# Ranking minibinder variants against an HTH hxlR-type domain-containing protein

The target is an HTH hxlR-type domain-containing protein.

Target sequence: MLSSNKDCNQQLGVAHDILDVLNGKWKMEVILQLLQHEKRRFKDLQTAIPGGVSAKVLSSVLKDLEEHHIVKRGLDDVTVEYELTEYGRSMRGVITNLVELGVAHRKEVIGKTEVVVFDVPQPLFF

Starting minibinder: NMMTKEELMKVVEKATKRLLKEAEKAESLKELPDAAEDIKDEVLDEIDGKVPMEEDEEVSDFFLDLQEELYAALKKRLARQ

Co-folded model of the target and the binder:
Amino acid sequence: MLSSNKDCNQQLGVAHDILDVLNGKWKMEVILQLLQHEKRRFKDLQTAIPGGVSAKVLSSVLKDLEEHHIVKRGLDDVTVEYELTEYGRSMRGVITNLVELGVAHRKEVIGKTEVVVFDVPQPLFF
Amino acid sequence: NMMTKEELMKVVEKATKRLLKEAEKAESLKELPDAAEDIKDEVLDEIDGKVPMEEDEEVSDFFLDLQEELYAALKKRLARQ
Repeated sequence: MLSSNKDCNQQLGVAHDILDVLNGKWKMEVILQLLQHEKRRFKDLQTAIPGGVSAKVLSSVLKDLEEHHIVKRGLDDVTVEYELTEYGRSMRGVITNLVELGVAHRKEVIGKTEVVVFDVPQPLFF
Repeated sequence: NMMTKEELMKVVEKATKRLLKEAEKAESLKELPDAAEDIKDEVLDEIDGKVPMEEDEEVSDFFLDLQEELYAALKKRLARQ
């Protein structure tokens, strides 16, 4: 529990650090793809992301996620594949909660009778 | 300010030569993926906004395919050691 303004500001600063890392149009989509599919090739990620993503943008996203130790590259025979690190997999709960909040937000604010179902075919709670 | 096809070929050729040199000097399979990705990123950055999007994608596909060929060759070379 927060006990002072100083403690509250420190906790917000820590939260902002991770939000800054995850801030970016395609970062959460890449993580979601790798949560659903243990390993993916570059082209597989590129074609699977809704709305499409250019090779330039995807390369930048993957490099950033690697630099933050969320994604790692592996070699399957001669093919480079991407997968989540243990740290990257730990983000499942946060991302799941954000998607659920997004659904609730659309219902509350936009008043839709039917909300677009997010593209996660099964519970991320394992 | 579009790049001509000749200018694009020169950029790709230069980067290809760099990647071949990295593959020749690599002493482990792990050394080549970092270099290959960096070279691909540099090319995509250099041509960004200067070629049609279809050509950006063809360049990316070219380097991804070249990477796999070089990993196969490197794997063979290291197995002889």

All structures and outcomes here are computed, not measured, with designs ranked by their predicted interfaces.

Step 1. What does P33I, in the binder's second helix, do? Result: the design ranks higher. Pro33 only grazes the target's Arg73, whereas Ile33 rests against Leu75 on a target strand. A hydrophobic contact and the removal of a proline from a helix probably both help. Elsewhere, binder Met53 and Asp56 pick up contacts, while Glu57 loses its hydrogen bonds and Tyr71 leaves target Leu75. P33I is carried forward.

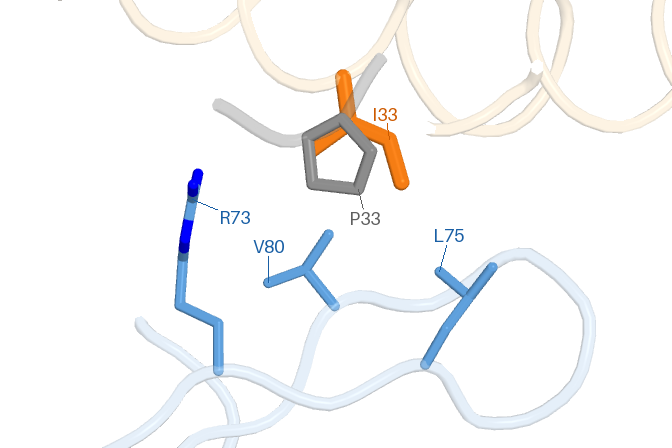
P33I beside target Arg73, Leu75 and Val80, with the old side chain gray, the new one orange and target residues blue. These views use one predicted model apiece and draw its polar contacts as dashes; some don't hold up in repeat predictions, and the text doesn't count them.

Step 2. How does E68D, in the third helix, fare? Result: it ranks far lower than the best design so far. Glu68 lies against the target's Val78 and Thr79 and hydrogen-bonds to Thr79. Aspartate has the same charge but is one carbon shorter, so reach may be the problem. The prediction gives no reliable placement for this variant, leaving its contacts unknown. Glu68 stays.

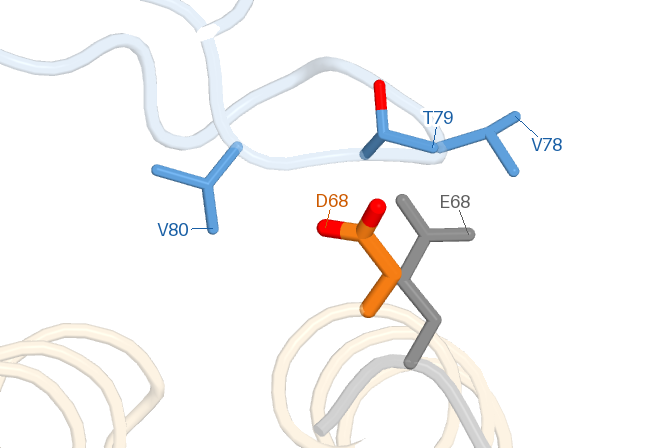
E68D with target Val78, Thr79 and Val80.

Step 3. What happens with D45W, in the second helix? Result: the variant ranks lower and is set aside. Asp45 sits against the target's Lys56 and forms a salt bridge with it. Tryptophan keeps the contact without the charge pairing, though binder Asp48 now bridges to that lysine. Binder Met53 and Asp56 lose contacts with target Val53 and Ala55, respectively, suggesting that the bulky ring unsettles its surroundings.

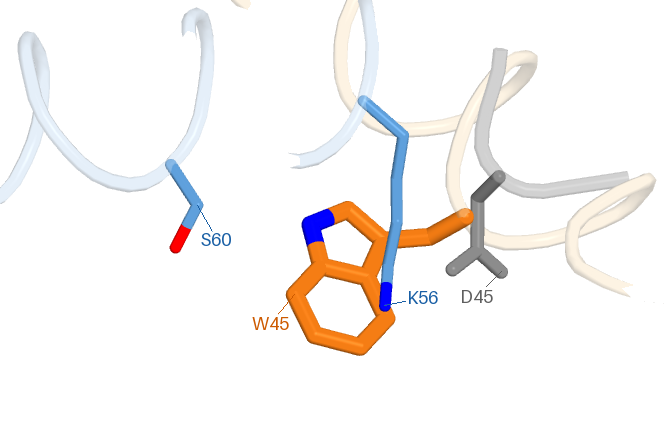
D45W near target Lys56 and Ser60.

Step 4. Where does Y71I, in the third helix, leave the design? Result: it ranks higher. In the best design so far, Tyr71 leans on the target's Val78 alone, while Ile71 meets both Val78 and Leu75. A compact, branched side chain seems to suit this hydrophobic patch. Binder Ile33 also shifts from target Leu75 to Arg73 and Val80, binder Lys40 hydrogen-bonds to target Ser59, and binder Met53 loses its packing. Y71I is kept.

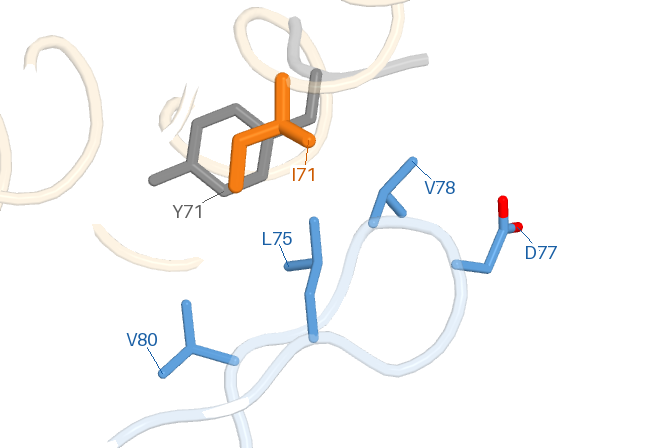
Y71I among target Leu75, Asp77, Val78 and Val80.

Step 5. What comes of pairing E37I in the second helix with D56E in the third? Result: the pair ranks higher. Glu37 only skims the target's Arg73 and Tyr82, whereas Ile37 settles against Arg73, whose long side chain offers nonpolar surface as well as charge. Binder Asp56 has no lasting contact at this point, and Glu56 just brushes target Lys56. Binder Ile33 trades target Arg73 for Leu75, and binder Met53 returns to target Ser54. Neither mutation can be credited alone, and both are carried forward.

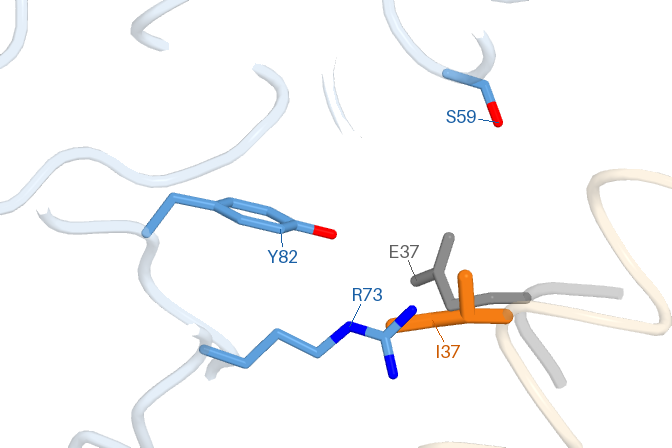
E37I with target Ser59, Arg73 and Tyr82.

Step 6. How about E57P and K75D, toward opposite ends of the third helix? Result: the ranking is about the same. Proline gives up Glu57's hydrogen bonds to the target's Gln46 and Ala55 backbone. Asp75 loses Lys75's salt bridge and backbone hydrogen bond with target Asp77. New salt bridges from binder Asp38 and Asp41 to target Lys63 may compensate, although binder Lys30 comes close to the similarly charged target Arg73. Neither mutation is kept.

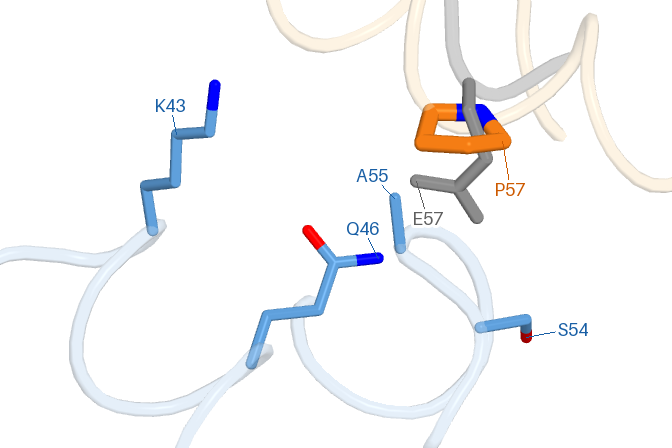
E57P near target Lys43, Gln46, Ser54 and Ala55.

Step 7. What do I33V and D41V do together in the second helix? Result: this design ranks lower. Val33 retains isoleucine's contacts with the target's Leu75 and Val80. Val41 cannot make Asp41's hydrogen bond to target Ser59, and only grazes that residue and Lys63. Farther away, binder Ile71 loses target Leu75, and binder Lys75 loses target Asp77. Putting a nonpolar group beside polar partners is a plausible cost, but the mutations are not tested separately. Both are dropped.

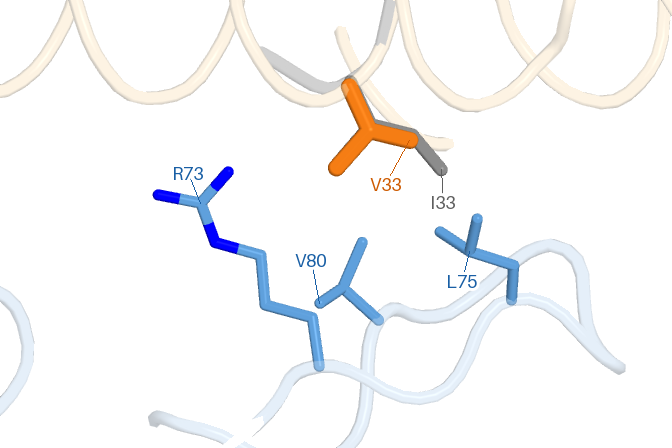
I33V beside target Arg73, Leu75 and Val80.

Step 8. What if E68D is combined with K75R in the third helix? Result: the combination ranks far lower and is discarded. Asp68 hardly reaches the target's Val78 and Thr79, and the hydrogen bond to Thr79 is gone. Arg75 lies against target Asp77 and still bonds to its backbone, but lacks the salt bridge. Given step 2, the shortened side chain at position 68 is the likelier cause.

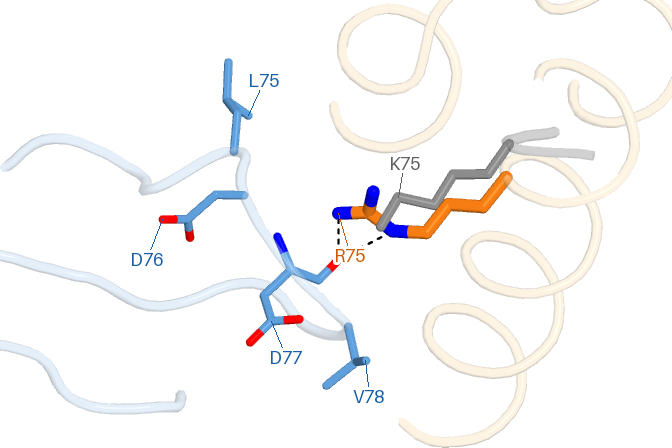
K75R with target Leu75, Asp76, Asp77 and Val78.

Step 9. How does the second helix take I33Y? Result: the variant ranks far lower. Tyrosine meets the same target residues as isoleucine, Leu75 and Val80, so its own contacts do not explain the drop. Binder Glu68 comes away from target Val78, however, and binder Lys75 loses its hydrogen bond to the target's Asp77 backbone. The larger ring may disturb the fit along this loop. Ile33 stays.

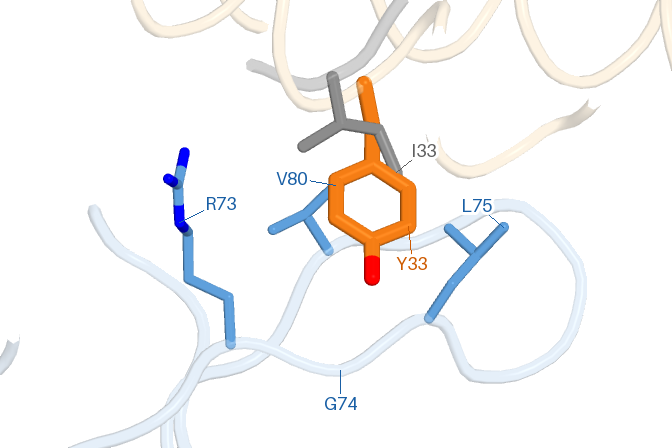
I33Y among target Arg73, Gly74, Leu75 and Val80.

Step 10. What is the effect of A72F, in the third helix? Result: it ranks about level with the best design so far. Ala72 scarcely reaches the target's Val78, while phenylalanine makes full contact. Binder Glu68 and Ile71 already cover that valine, so more hydrophobic surface may have little to add. Ala72 is retained.

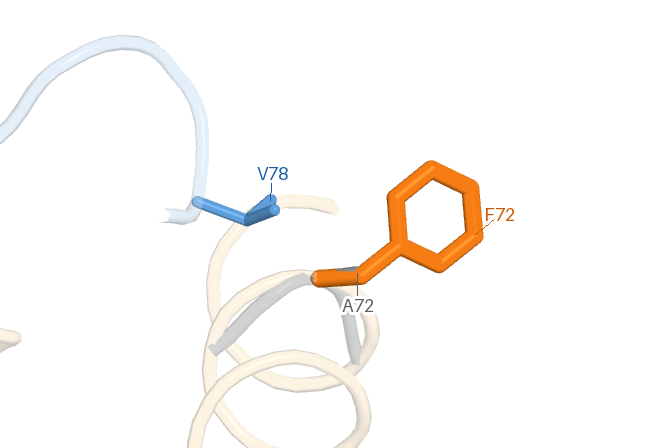
A72F next to target Val78.

Step 11. What about D48Y, in the loop between the binder's second and third helices? Result: the ranking hardly moves. Aspartate and tyrosine both lie against the target's Lys56, and binder Glu56 gains a hydrogen bond to that lysine's backbone. The loop position seems to have room for quite different side chains. Asp48 remains.

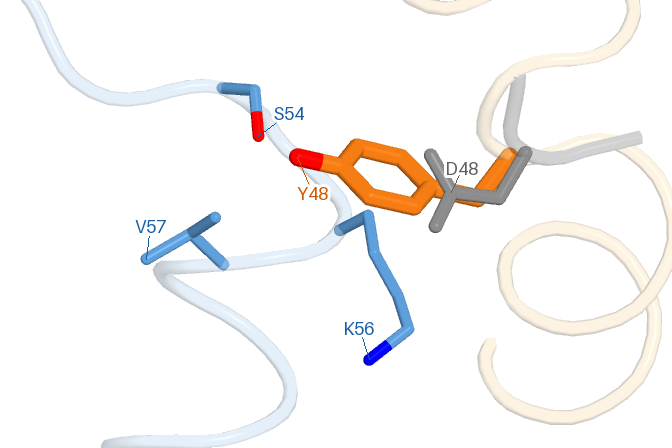
D48Y near target Ser54, Lys56 and Val57.

Step 12. How does D45T, in the second helix, compare? Result: it ranks about the same and is not adopted. Threonine stays in contact with the target's Lys56 but cannot form aspartate's salt bridge. That charge pair therefore looks dispensable, which suggests that tryptophan's lower rank in step 3 owes more to bulk than to lost charge.

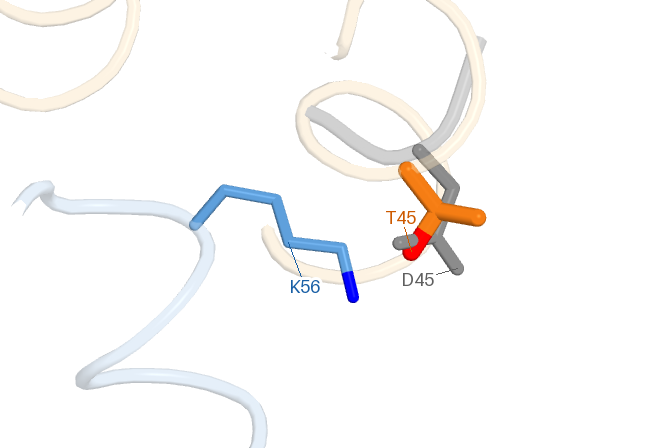
D45T beside target Lys56.

Step 13. What does E57D do early in the third helix? Result: the rank is essentially unchanged. The shorter acid still hydrogen-bonds to the target's Gln46 and Ala55 backbone, so these partners appear to be within easy reach. Binder Glu56 adds contacts with target Ser54 and Lys56, to no clear benefit. The design keeps Glu57.

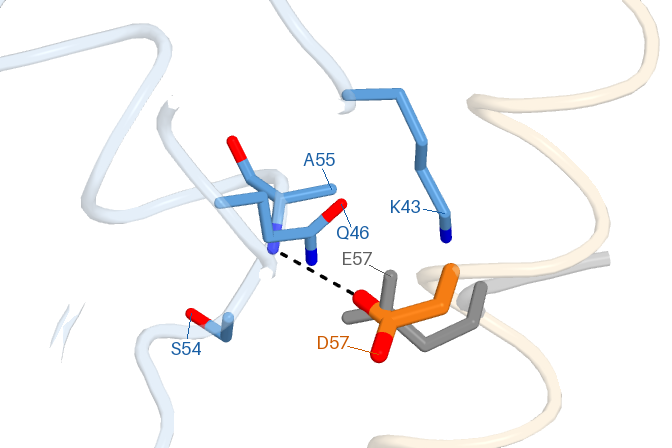
E57D with target Lys43, Gln46, Ser54 and Ala55.

Step 14. How does E68D alone fare now that Y71I, E37I and D56E are in place? Result: once again it ranks far lower. Asp68 holds on to the target's Thr79, hydrogen bond included, but loses Val78, and binder Ile71 slips off target Leu75. The hydrogen bond alone appears insufficient. Glutamate's extra length probably lets it form while the surrounding hydrophobic contacts stay seated. Glu68 is retained.

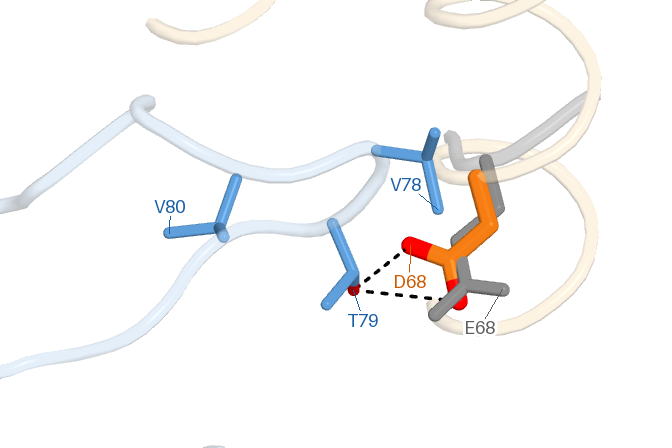
E68D alongside target Val78, Thr79 and Val80.

Step 15. What follows from I71V, in the third helix? Result: the two designs rank about equally. Valine is one carbon smaller but still nestles against the target's Leu75 and Val78, consistent with this patch accepting either branched hydrophobic residue. Ile71 stays.

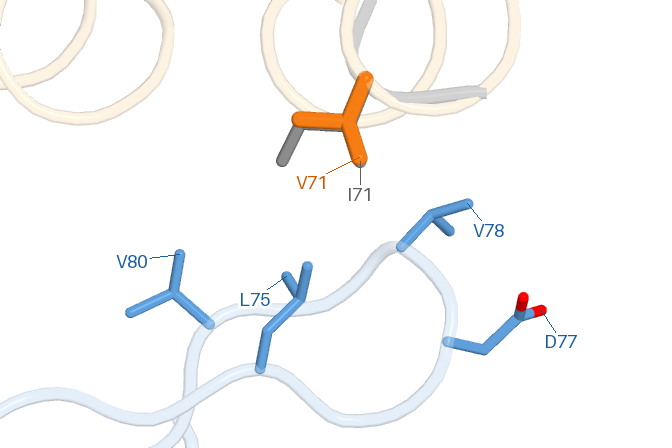
I71V among target Leu75, Asp77, Val78 and Val80.

Step 16. What happens when K40S in the second helix joins Q67L in the third? Result: the pair ranks lower and is not kept. Lys40 lightly brushes the target's Phe42 and Ser59, while serine makes no consistent contact. Binder residue 67 only skims target Val80 in either form. Elsewhere, binder Asp45 loses its packing against target Lys56, yet new salt bridges form to target Lys56 and Lys63. These contacts do not clearly explain the drop or single out either mutation.

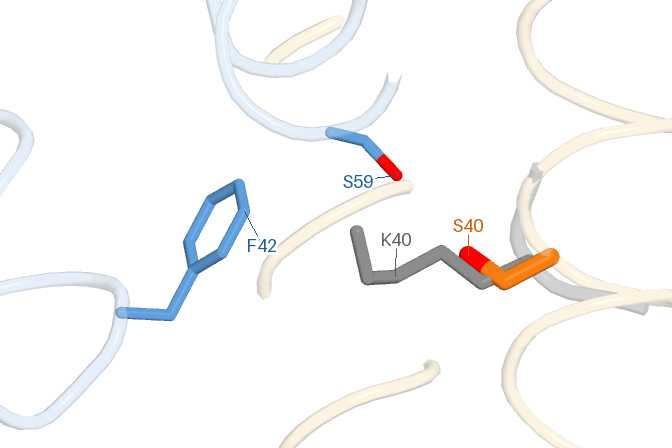
K40S near target Phe42 and Ser59.

The best design overall comes from step 5. It carries P33I, E37I, D56E and Y71I, ranks far higher than the starting minibinder, and has a confidently predicted interface.

Final sequence: NMMTKEELMKVVEKATKRLLKEAEKAESLKELIDAAIDIKDEVLDEIDGKVPMEEEEEVSDFFLDLQEELIAALKKRLARQ

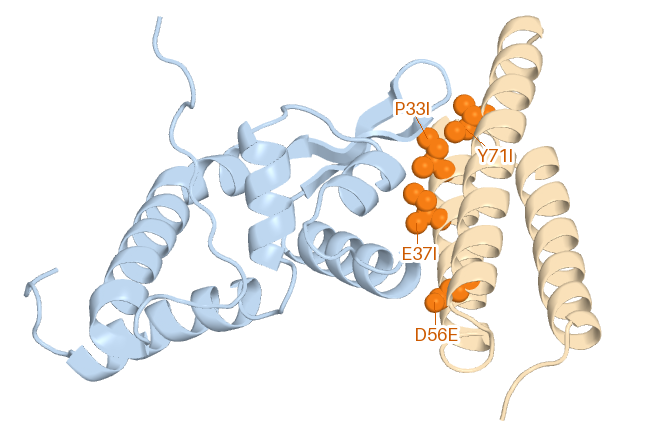
The whole final complex, with the target pale blue, the binder pale orange and the side chains that differ from the start as orange spheres.

What does this target want from a binder? The predictions favor compact, branched hydrophobic residues against its strands and the adjoining loop. In the best design, binder Ile33 covers target Leu75 and Val80, binder Ile71 covers target Leu75 and Val78 (valine serves about as well at 71), and binder Ile37 lies along target Arg73. The clearest preference is for glutamate at binder position 68, long enough to rest on target Val78 while hydrogen-bonding to Thr79.

The rest of the modelled interface mixes nonpolar and polar contacts. Binder Leu44 sits on target Ala55 and Lys56, and binder Leu64 on target Phe42, while binder Asp34 and Asp61 form salt bridges with target Arg73 and Lys43, respectively. These binder positions are not varied here. Binder Asp41 hydrogen-bonds to target Ser59, and either acid at binder position 57 reaches target Gln46. Binder Lys75 pairs with target Asp77, although positions 57 and 75 can change together at little predicted cost.

The predictions argue against aspartate at binder position 68 and large aromatic rings at 33 or 45, and they disfavor the pairs I33V with D41V and K40S with Q67L. Aromatic residues at 48 or 72 are tolerated but bring no expected gain in binding.